# Nanobody mutants against the nucleotide-binding protein BBR47_25280

An aspartate on a loop, directly after a lysine and an arginine at the end of a helix, marks this site on BBR47_25280, a nucleotide-binding protein from Brevibacillus brevis. The binder is a 120-residue nanobody. All structures and binding effects here are computed, and experiments could show something different.

Target sequence: MSKESSFDIVSKVELAEVNNAIQTALKEIENRFDFKGSKSSISLEKEELVLVSDDDFKLSQVKDILLGKLVKRDVPIKNLDYGKIEPAAGGTVRQRAKLVQGIDKDNAKKINSIIKDTGLKVKTQIQDDQIRVTGKSKDELQQIINAIRKADLPLEVQFINYR

Starting nanobody: QVQLQESGGGLVQPGGSLRLSCTASESIFILSNMGWYRQISGKERELVARIRIQTDIIDYSDSVKGRFTITRDNTKNTVYLQMNSLKRGDTAVYYCNAKLYTSSGSEDIWGQGTQVTVSS

Predicted complex (target, then binder):
Amino acid sequence: MSKESSFDIVSKVELAEVNNAIQTALKEIENRFDFKGSKSSISLEKEELVLVSDDDFKLSQVKDILLGKLVKRDVPIKNLDYGKIEPAAGGTVRQRAKLVQGIDKDNAKKINSIIKDTGLKVKTQIQDDQIRVTGKSKDELQQIINAIRKADLPLEVQFINYR
Amino acid sequence: QVQLQESGGGLVQPGGSLRLSCTASESIFILSNMGWYRQISGKERELVARIRIQTDIIDYSDSVKGRFTITRDNTKNTVYLQMNSLKRGDTAVYYCNAKLYTSSGSEDIWGQGTQVTVSS
């Protein structure tokens, strides 16, 4: 067996933690004076956050509260893909955010391009919704990780099984 | 296997300062976050400060916000906790913590802890 080093690139959002963050955010909203009488709500529909509030400004406050709770639970907030703010029932506004799960084909291509641009001779394998990177040197793999970290990807990635 | 080595604890008077450091045995870029928890005698460990490695998002507990600052030195695989305006209530064992994701979930890695005592 040749002596090779490897790691997996993943992007995971734990829905249970998202739900927990939502409940904590809703509790803060319920207790804040500046939200008394507000039509503010947060829900998770499959893998999509649905934010509703009185107007654009109040919606931004709801979003800030939720983001804080998500961060405290180690949820990668970069994986939230926000849609447009739309009018909703009762004179409210609504914004949806998709939770990006795993590494899709487009993001895998971006990651592979970043790896290729390093010039380092490593092997990449797409395995379902993750990427395995294999090379002969831990120093080279650390350079690959650093390059990926510096890149402006539309999601947060995590590195697992580093060997 | 990633190991964490802490230093910098000690005895200090109220209003004083201490700087804790924690060095990882591997590149910190493989970690999702790194930071500090503390255990006040008779209580459970609680978050003090944490930095998310990919995004530099920092999370401070409310009790230390404005007094403590977490920073990092990627070339030394080290995070620092600058603790200013220390209060008696900050007396605790401070633990360096890092999170490493595995295929089956996540793993917390803990240092051995360093005692911080704030007493006149």

Numbering is sequential along each chain, not by an antibody scheme. Each mutant is built on and compared with the best design so far, called the template. All changes are in the binder.

## Asn33Pro, Arg50Asp and Asp59Leu

If the binder takes on Asn33Pro, Arg50Asp and Asp59Leu, its predicted engagement is roughly preserved. Asn33 (CDR1) and Arg50 (CDR2) bond to target Asp74, and Asp59 (CDR2) pairs with target Lys72. None of their replacements holds a steady contact. The pose shifts, however, and binder Glu26 and Ile30 reach target Lys138, which may compensate. The template stays.

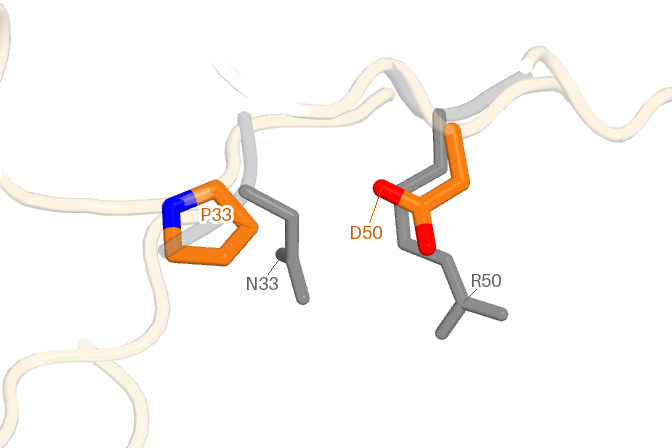
Arg50Asp and Asn33Pro, with the old binder laid onto the new pose and no target residue close enough to draw; close-ups show old side chains gray, new ones orange and target residues blue. Dashes in these pictures mark polar contacts in a single prediction; the discussion ignores those that don't recur across predictions.

## Ile30Leu, Arg52Lys and Gly105Ser

For Ile30Leu, Arg52Lys and Gly105Ser, the computed verdict is destabilizing for binding. In the template, Ile30 (CDR1) rests on target Ile145 and Tyr162, Arg52 (CDR2) pairs with target Asp74 and Glu156, and position 105 (CDR3) grazes target Lys12. The mutant has no reliable placement, leaving the cause unresolved, and is dropped.

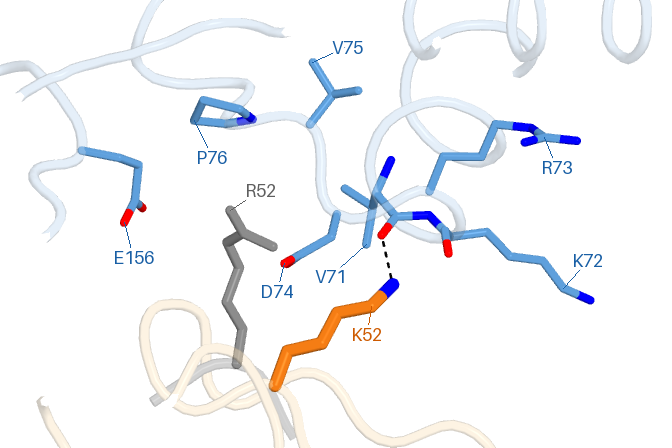
Arg52Lys with target Lys72, Asp74 and Glu156.

## Lys99Arg

Consider Lys99Arg, which is predicted to leave binding about the same. The longer CDR3 side chain lies against target Asp74, which lysine only brushes, but forms no salt bridge. The template is retained.

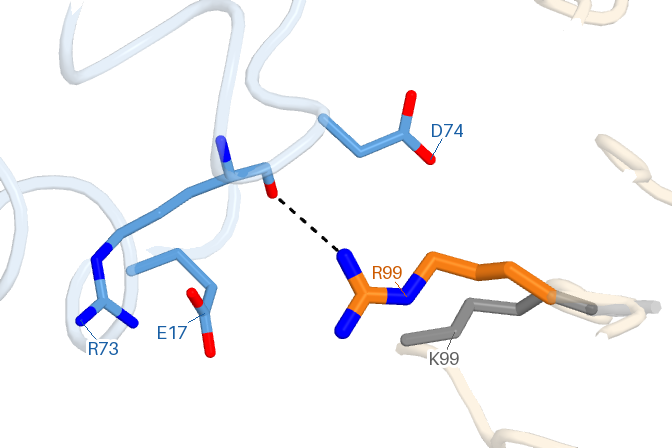
Lys99Arg with target Glu17, Arg73 and Asp74.

## Ser103Trp

If the binder takes on Ser103Trp, its engagement is expected to be impaired. The CDR3 serine skims target Ile160, while the tryptophan mutant cannot be positioned with confidence. The large ring may be hard to accommodate in this particular template, which stays.

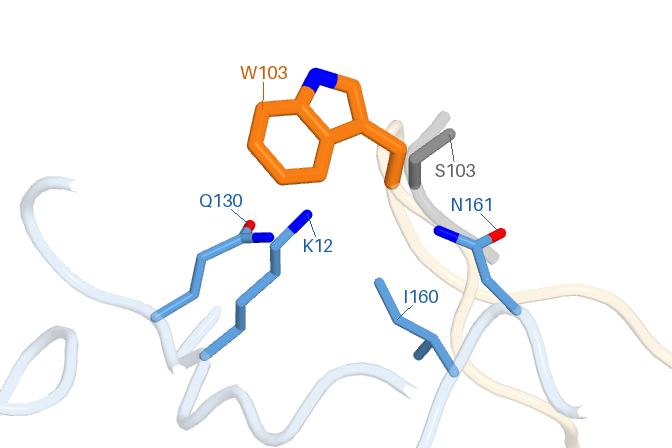
Ser103Trp with target Lys12, Gln130 and Ile160.

## Phe29Met, Thr55Ser and Lys99Arg

For Phe29Met, Thr55Ser and Lys99Arg, the predicted verdict is stabilizing for binding. Where Phe29 (CDR1) hardly meets target Arg149, the flexible methionine lies against it and hydrogen-bonds through its backbone. Binder Leu31 and Gln54 also gain hydrogen bonds to Arg149. Ser55 (CDR2) gives up threonine's contact with target Glu156, and Arg99 replaces binder Arg50 in a salt bridge to target Asp74.

Lys99Arg alone is neutral, so the gain probably needs at least one of its companions. This mutant becomes the template.

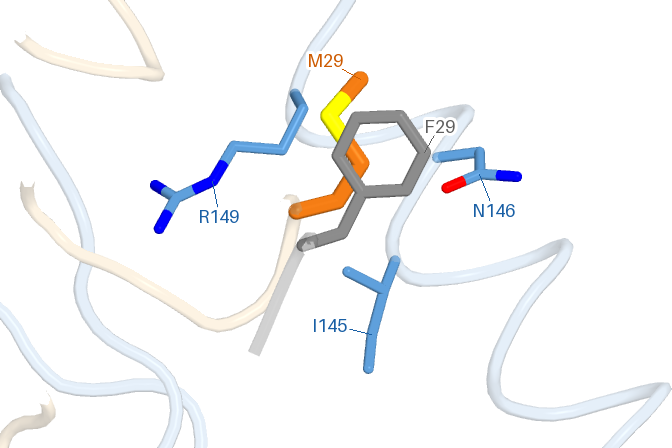
Phe29Met with target Ile145, Asn146 and Arg149.

## Ile30Gly, Gln54Val and Arg99Lys

Consider Ile30Gly, Gln54Val and Arg99Lys, which together greatly worsen predicted binding. Glycine removes the side chain that touches target Ile145. Valine lacks the amide with which Gln54 (CDR2) can bond to target Arg149 and the backbone of Leu155 and Val157. Lysine may not reproduce the salt bridge to target Asp74. No dependable complex emerges to separate these effects, and the mutant is discarded.

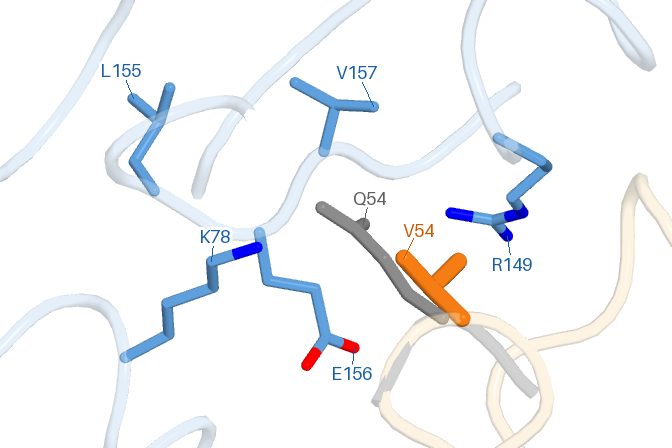
Gln54Val, laid onto the earlier design's pose, with target Arg149, Leu155, Glu156 and Val157.

## Arg52Val

If the binder takes on Arg52Val, its predicted engagement is greatly enhanced. The CDR2 arginine's salt bridges to target Asp74 and Glu156 give way to valine packing against Lys72 and Asp74. Binder Ser32 takes over hydrogen bonding to Asp74 from Asn33, and binder Glu26 gains a salt bridge to target Lys138 and contact with Tyr162.

A compact, uncharged side chain may let the loops settle more favorably, an effect that appears to outweigh the lost charge pairs. This mutant is the new template.

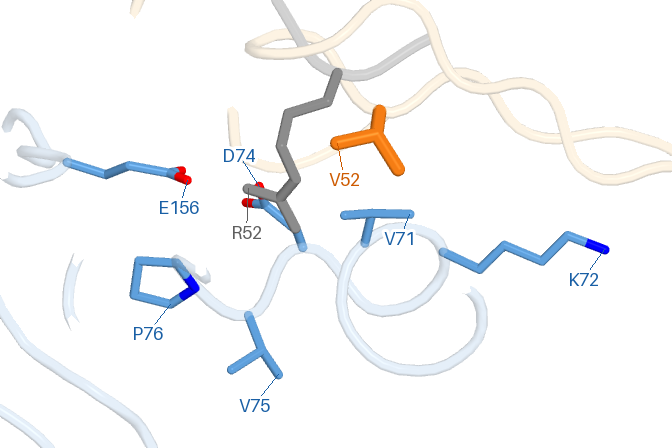
Arg52Val with target Lys72, Asp74 and Glu156.

## Tyr101Lys, Ser103Thr and Ser106Leu

For the CDR3 changes Tyr101Lys, Ser103Thr and Ser106Leu, the modelled verdict is destabilizing for binding. Lys101 trades tyrosine's hydrogen bond to target Asp74 for a salt bridge to Glu14. Thr103 keeps the backbone bond to target Lys12. Leu106 touches target Glu17 but loses serine's hydrogen bond to Glu14. In CDR1, Glu26 and Ser27 release target Lys138, Tyr162 and Gln142, which may outweigh the local gains. The template stays.

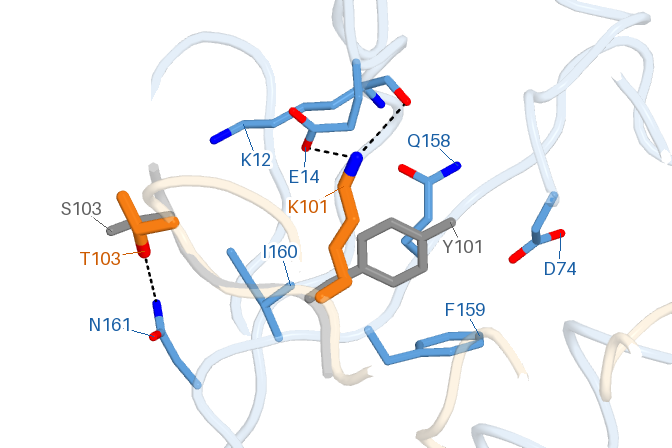
Tyr101Lys and Ser103Thr with target Lys12, Glu14, Asp74, Gln158 and Ile160.

## Leu31Trp

Consider Leu31Trp, which sharply weakens predicted binding and is not kept. Leu31 (CDR1) bonds to target Arg149 through its backbone, and the mutant has no trustworthy pose. Leucine may support the loop shape that presents this backbone, a role the bulkier ring may not fill.

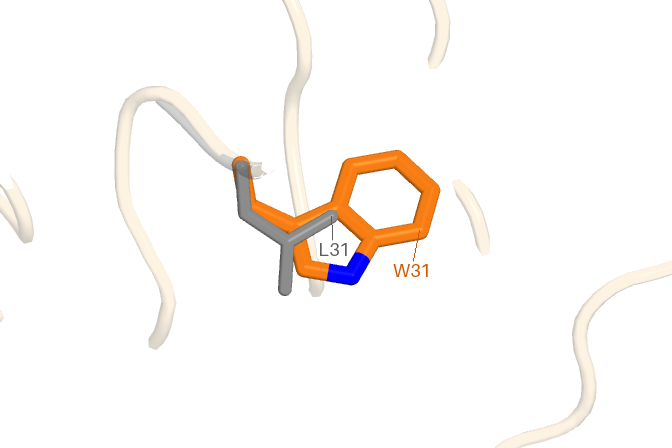
Leu31Trp, laid onto the earlier design's pose, with no target residue close enough to draw.

## Ile30Pro, Leu31Thr and Thr102Val

If the binder takes on Ile30Pro, Leu31Thr and Thr102Val, its engagement is expected to be severely impaired. Ile30 now rests on target Phe159 and Tyr162, while Thr102 (CDR3) only grazes target Lys12 and Ile160. Proline and threonine could distort CDR1 where Leu31 bonds to target Arg149, but the mutant's placement is too uncertain to tell. The template is retained.

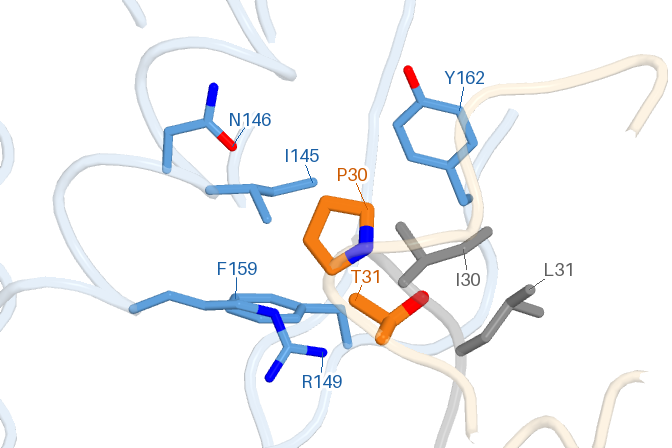
Ile30Pro and Leu31Thr, laid onto the earlier design's pose, with target Ile145, Arg149, Phe159 and Tyr162.

## Ser27Tyr, Tyr101Lys and Ser106Tyr

For Ser27Tyr, Tyr101Lys and Ser106Tyr, the computed verdict is stabilizing for binding. Ser27 (CDR1) touches only target Gln142, whereas tyrosine extends along the helix to Ile145 and Asn146 and hydrogen-bonds to the latter. Lys101 again pairs with target Glu14 and lies against Gln158 and Ile160. Tyr106 loses serine's bond to Glu14 but covers target Glu14, Glu17 and Asp74, bonding to the Asp74 backbone.

Tyrosine offers both a broad ring and a polar tip, which plausibly suits these largely polar surfaces. Lys101 also appears in a poorer mutant, and no change is isolated here. All three enter the template.

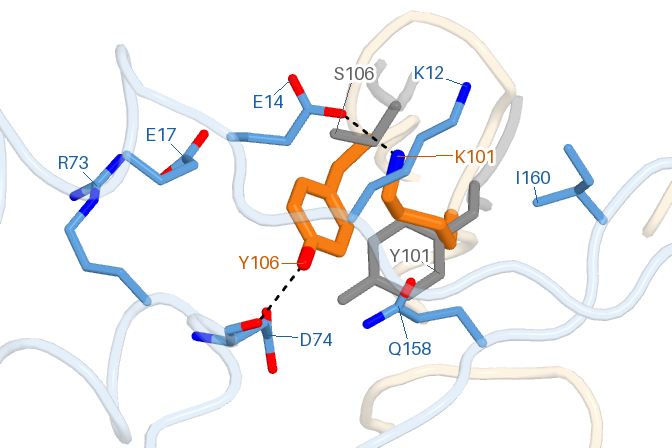
Tyr101Lys and Ser106Tyr with target Glu14, Glu17, Asp74, Gln158 and Ile160.

## Glu26Leu, Ser32Lys and Lys101Tyr

Consider Glu26Leu, Ser32Lys and Lys101Tyr, which together greatly worsen modelled binding. Leu26 (CDR1) loses target Lys138 and Tyr162, and Tyr101 loses the salt bridge to target Glu14, keeping only Gln158. Lys32 (CDR1) turns serine's contact with target Asp74 into a salt bridge, but binder Leu31, Asn33 and Arg50 lose hydrogen bonds to the target. The new charge pair apparently cannot offset these losses, and the template stays.

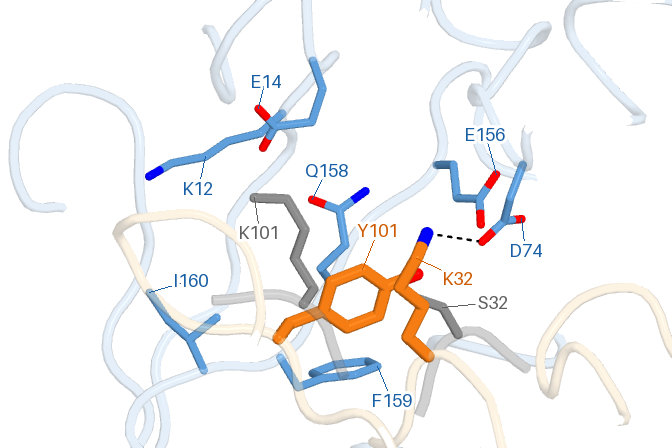
Lys101Tyr and Ser32Lys with target Glu14, Asp74, Gln158 and Ile160.

## Ser103Trp

If the current template takes on Ser103Trp, its predicted engagement is essentially preserved. Tryptophan exchanges serine's backbone bond to target Lys12 for packing against Lys12 and Ile160. The same change is unfavorable in the starting design, so tolerance of the ring seems to depend on the surrounding interface. Serine is kept.

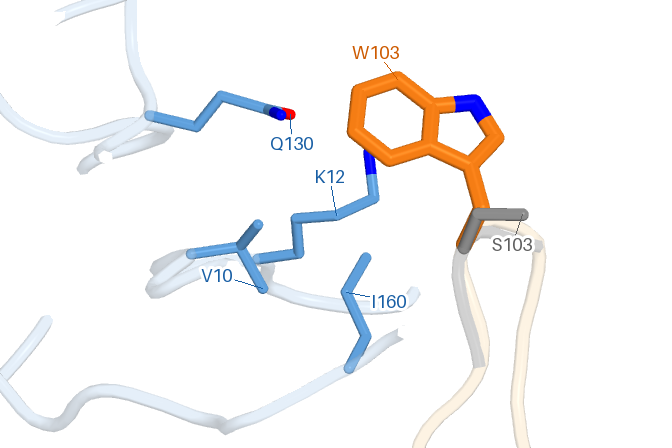
Ser103Trp with target Val10, Lys12, Gln130 and Ile160.

## Tyr27Trp, Ile57Ala and Asp59Gly

For Tyr27Trp, Ile57Ala and Asp59Gly, the predicted verdict is strongly destabilizing for binding. Tryptophan alters the ring facing target Gln142, Ile145 and Asn146, alanine shortens a CDR2 residue that skims target Val71, and glycine removes the charge paired with target Lys72. No credible pose results. An earlier mutant tolerates losing Asp59, so that loss need not be the cause. The template stays.

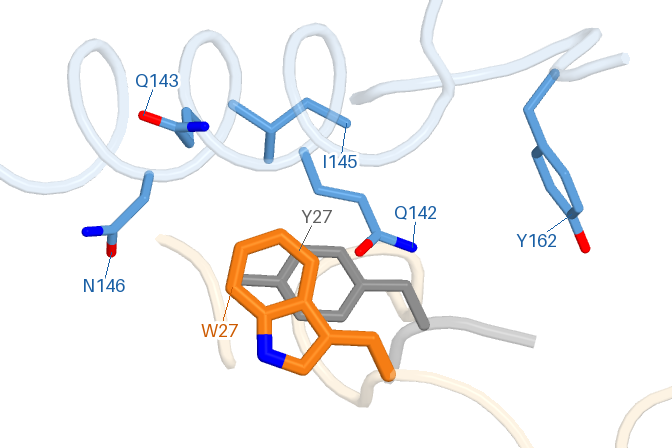
Tyr27Trp with target Gln142, Ile145, Asn146 and Tyr162.

## Glu26Phe, Leu31Glu and Tyr106Asn

Consider Glu26Phe, Leu31Glu and Tyr106Asn, which are expected to weaken binding severely. Phenylalanine cannot form a salt bridge with target Lys138, glutamate puts a charge in place of the CDR1 leucine, and asparagine lacks the ring that covers target Glu14, Glu17 and Asp74. The complex is too uncertain to assign a cause, and the mutant is dropped.

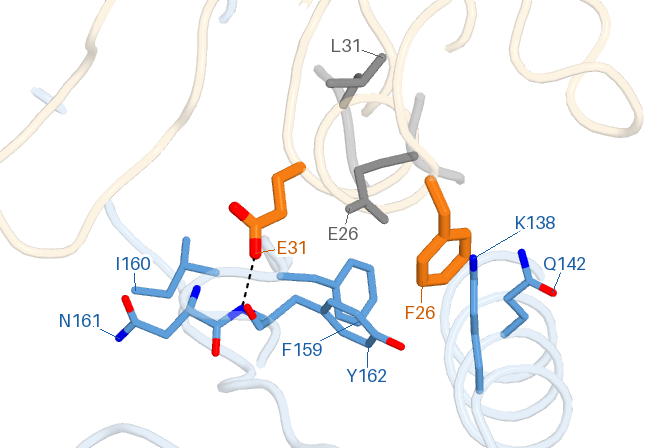
Glu26Phe and Leu31Glu with target Lys138, Gln142, Phe159 and Tyr162.

## The resulting design

The best design carries Ser27Tyr, Phe29Met, Arg52Val, Thr55Ser, Lys99Arg, Tyr101Lys and Ser106Tyr. Its interface is modelled with confidence, and its predicted binding is far better than that of the starting nanobody.

Final nanobody: QVQLQESGGGLVQPGGSLRLSCTASEYIMILSNMGWYRQISGKERELVARIVIQSDIIDYSDSVKGRFTITRDNTKNTVYLQMNSLKRGDTAVYYCNARLKTSSGYEDIWGQGTQVTVSS

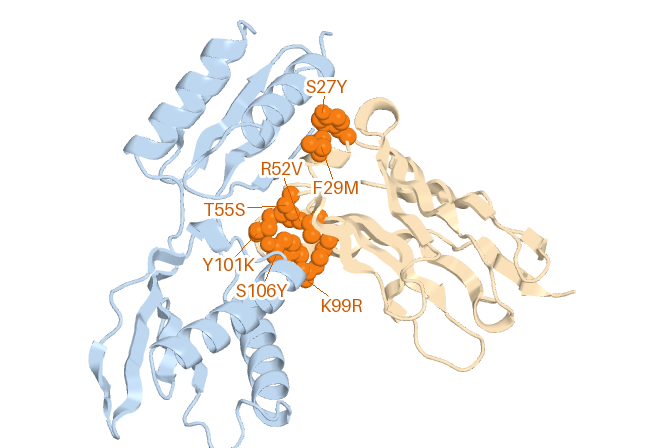
The whole final complex, with the target pale blue, the binder pale orange and side chains that differ from the start as orange spheres.

## What this target wants from a binder

The predictions favor a CDR1 fitted along the target helix, with an acidic residue at binder position 26 for Lys138, tyrosine at 27 for Gln142, Ile145 and Asn146, and isoleucine at 30 for Tyr162. Target Arg149 is held by the backbone of binder Met29 and Leu31 and by the polar Gln54.

Around target Asp74, Glu14 and Glu17, they favor basic side chains at binder positions 99 and 101 and tyrosine at 106, supported by small polar residues at 32 and 33. At position 52, compact valine is preferred to arginine, the clearest gain from a single change. Most other preferences rest on combined changes and are less certain.

The predictions argue against replacing binder Leu31, especially with tryptophan, and every mutant that alters Glu26 or Ile30 also fares worse. Extra bulk at position 103 brings no predicted benefit, and a new salt bridge is a poor trade when CDR1 contacts are lost with it.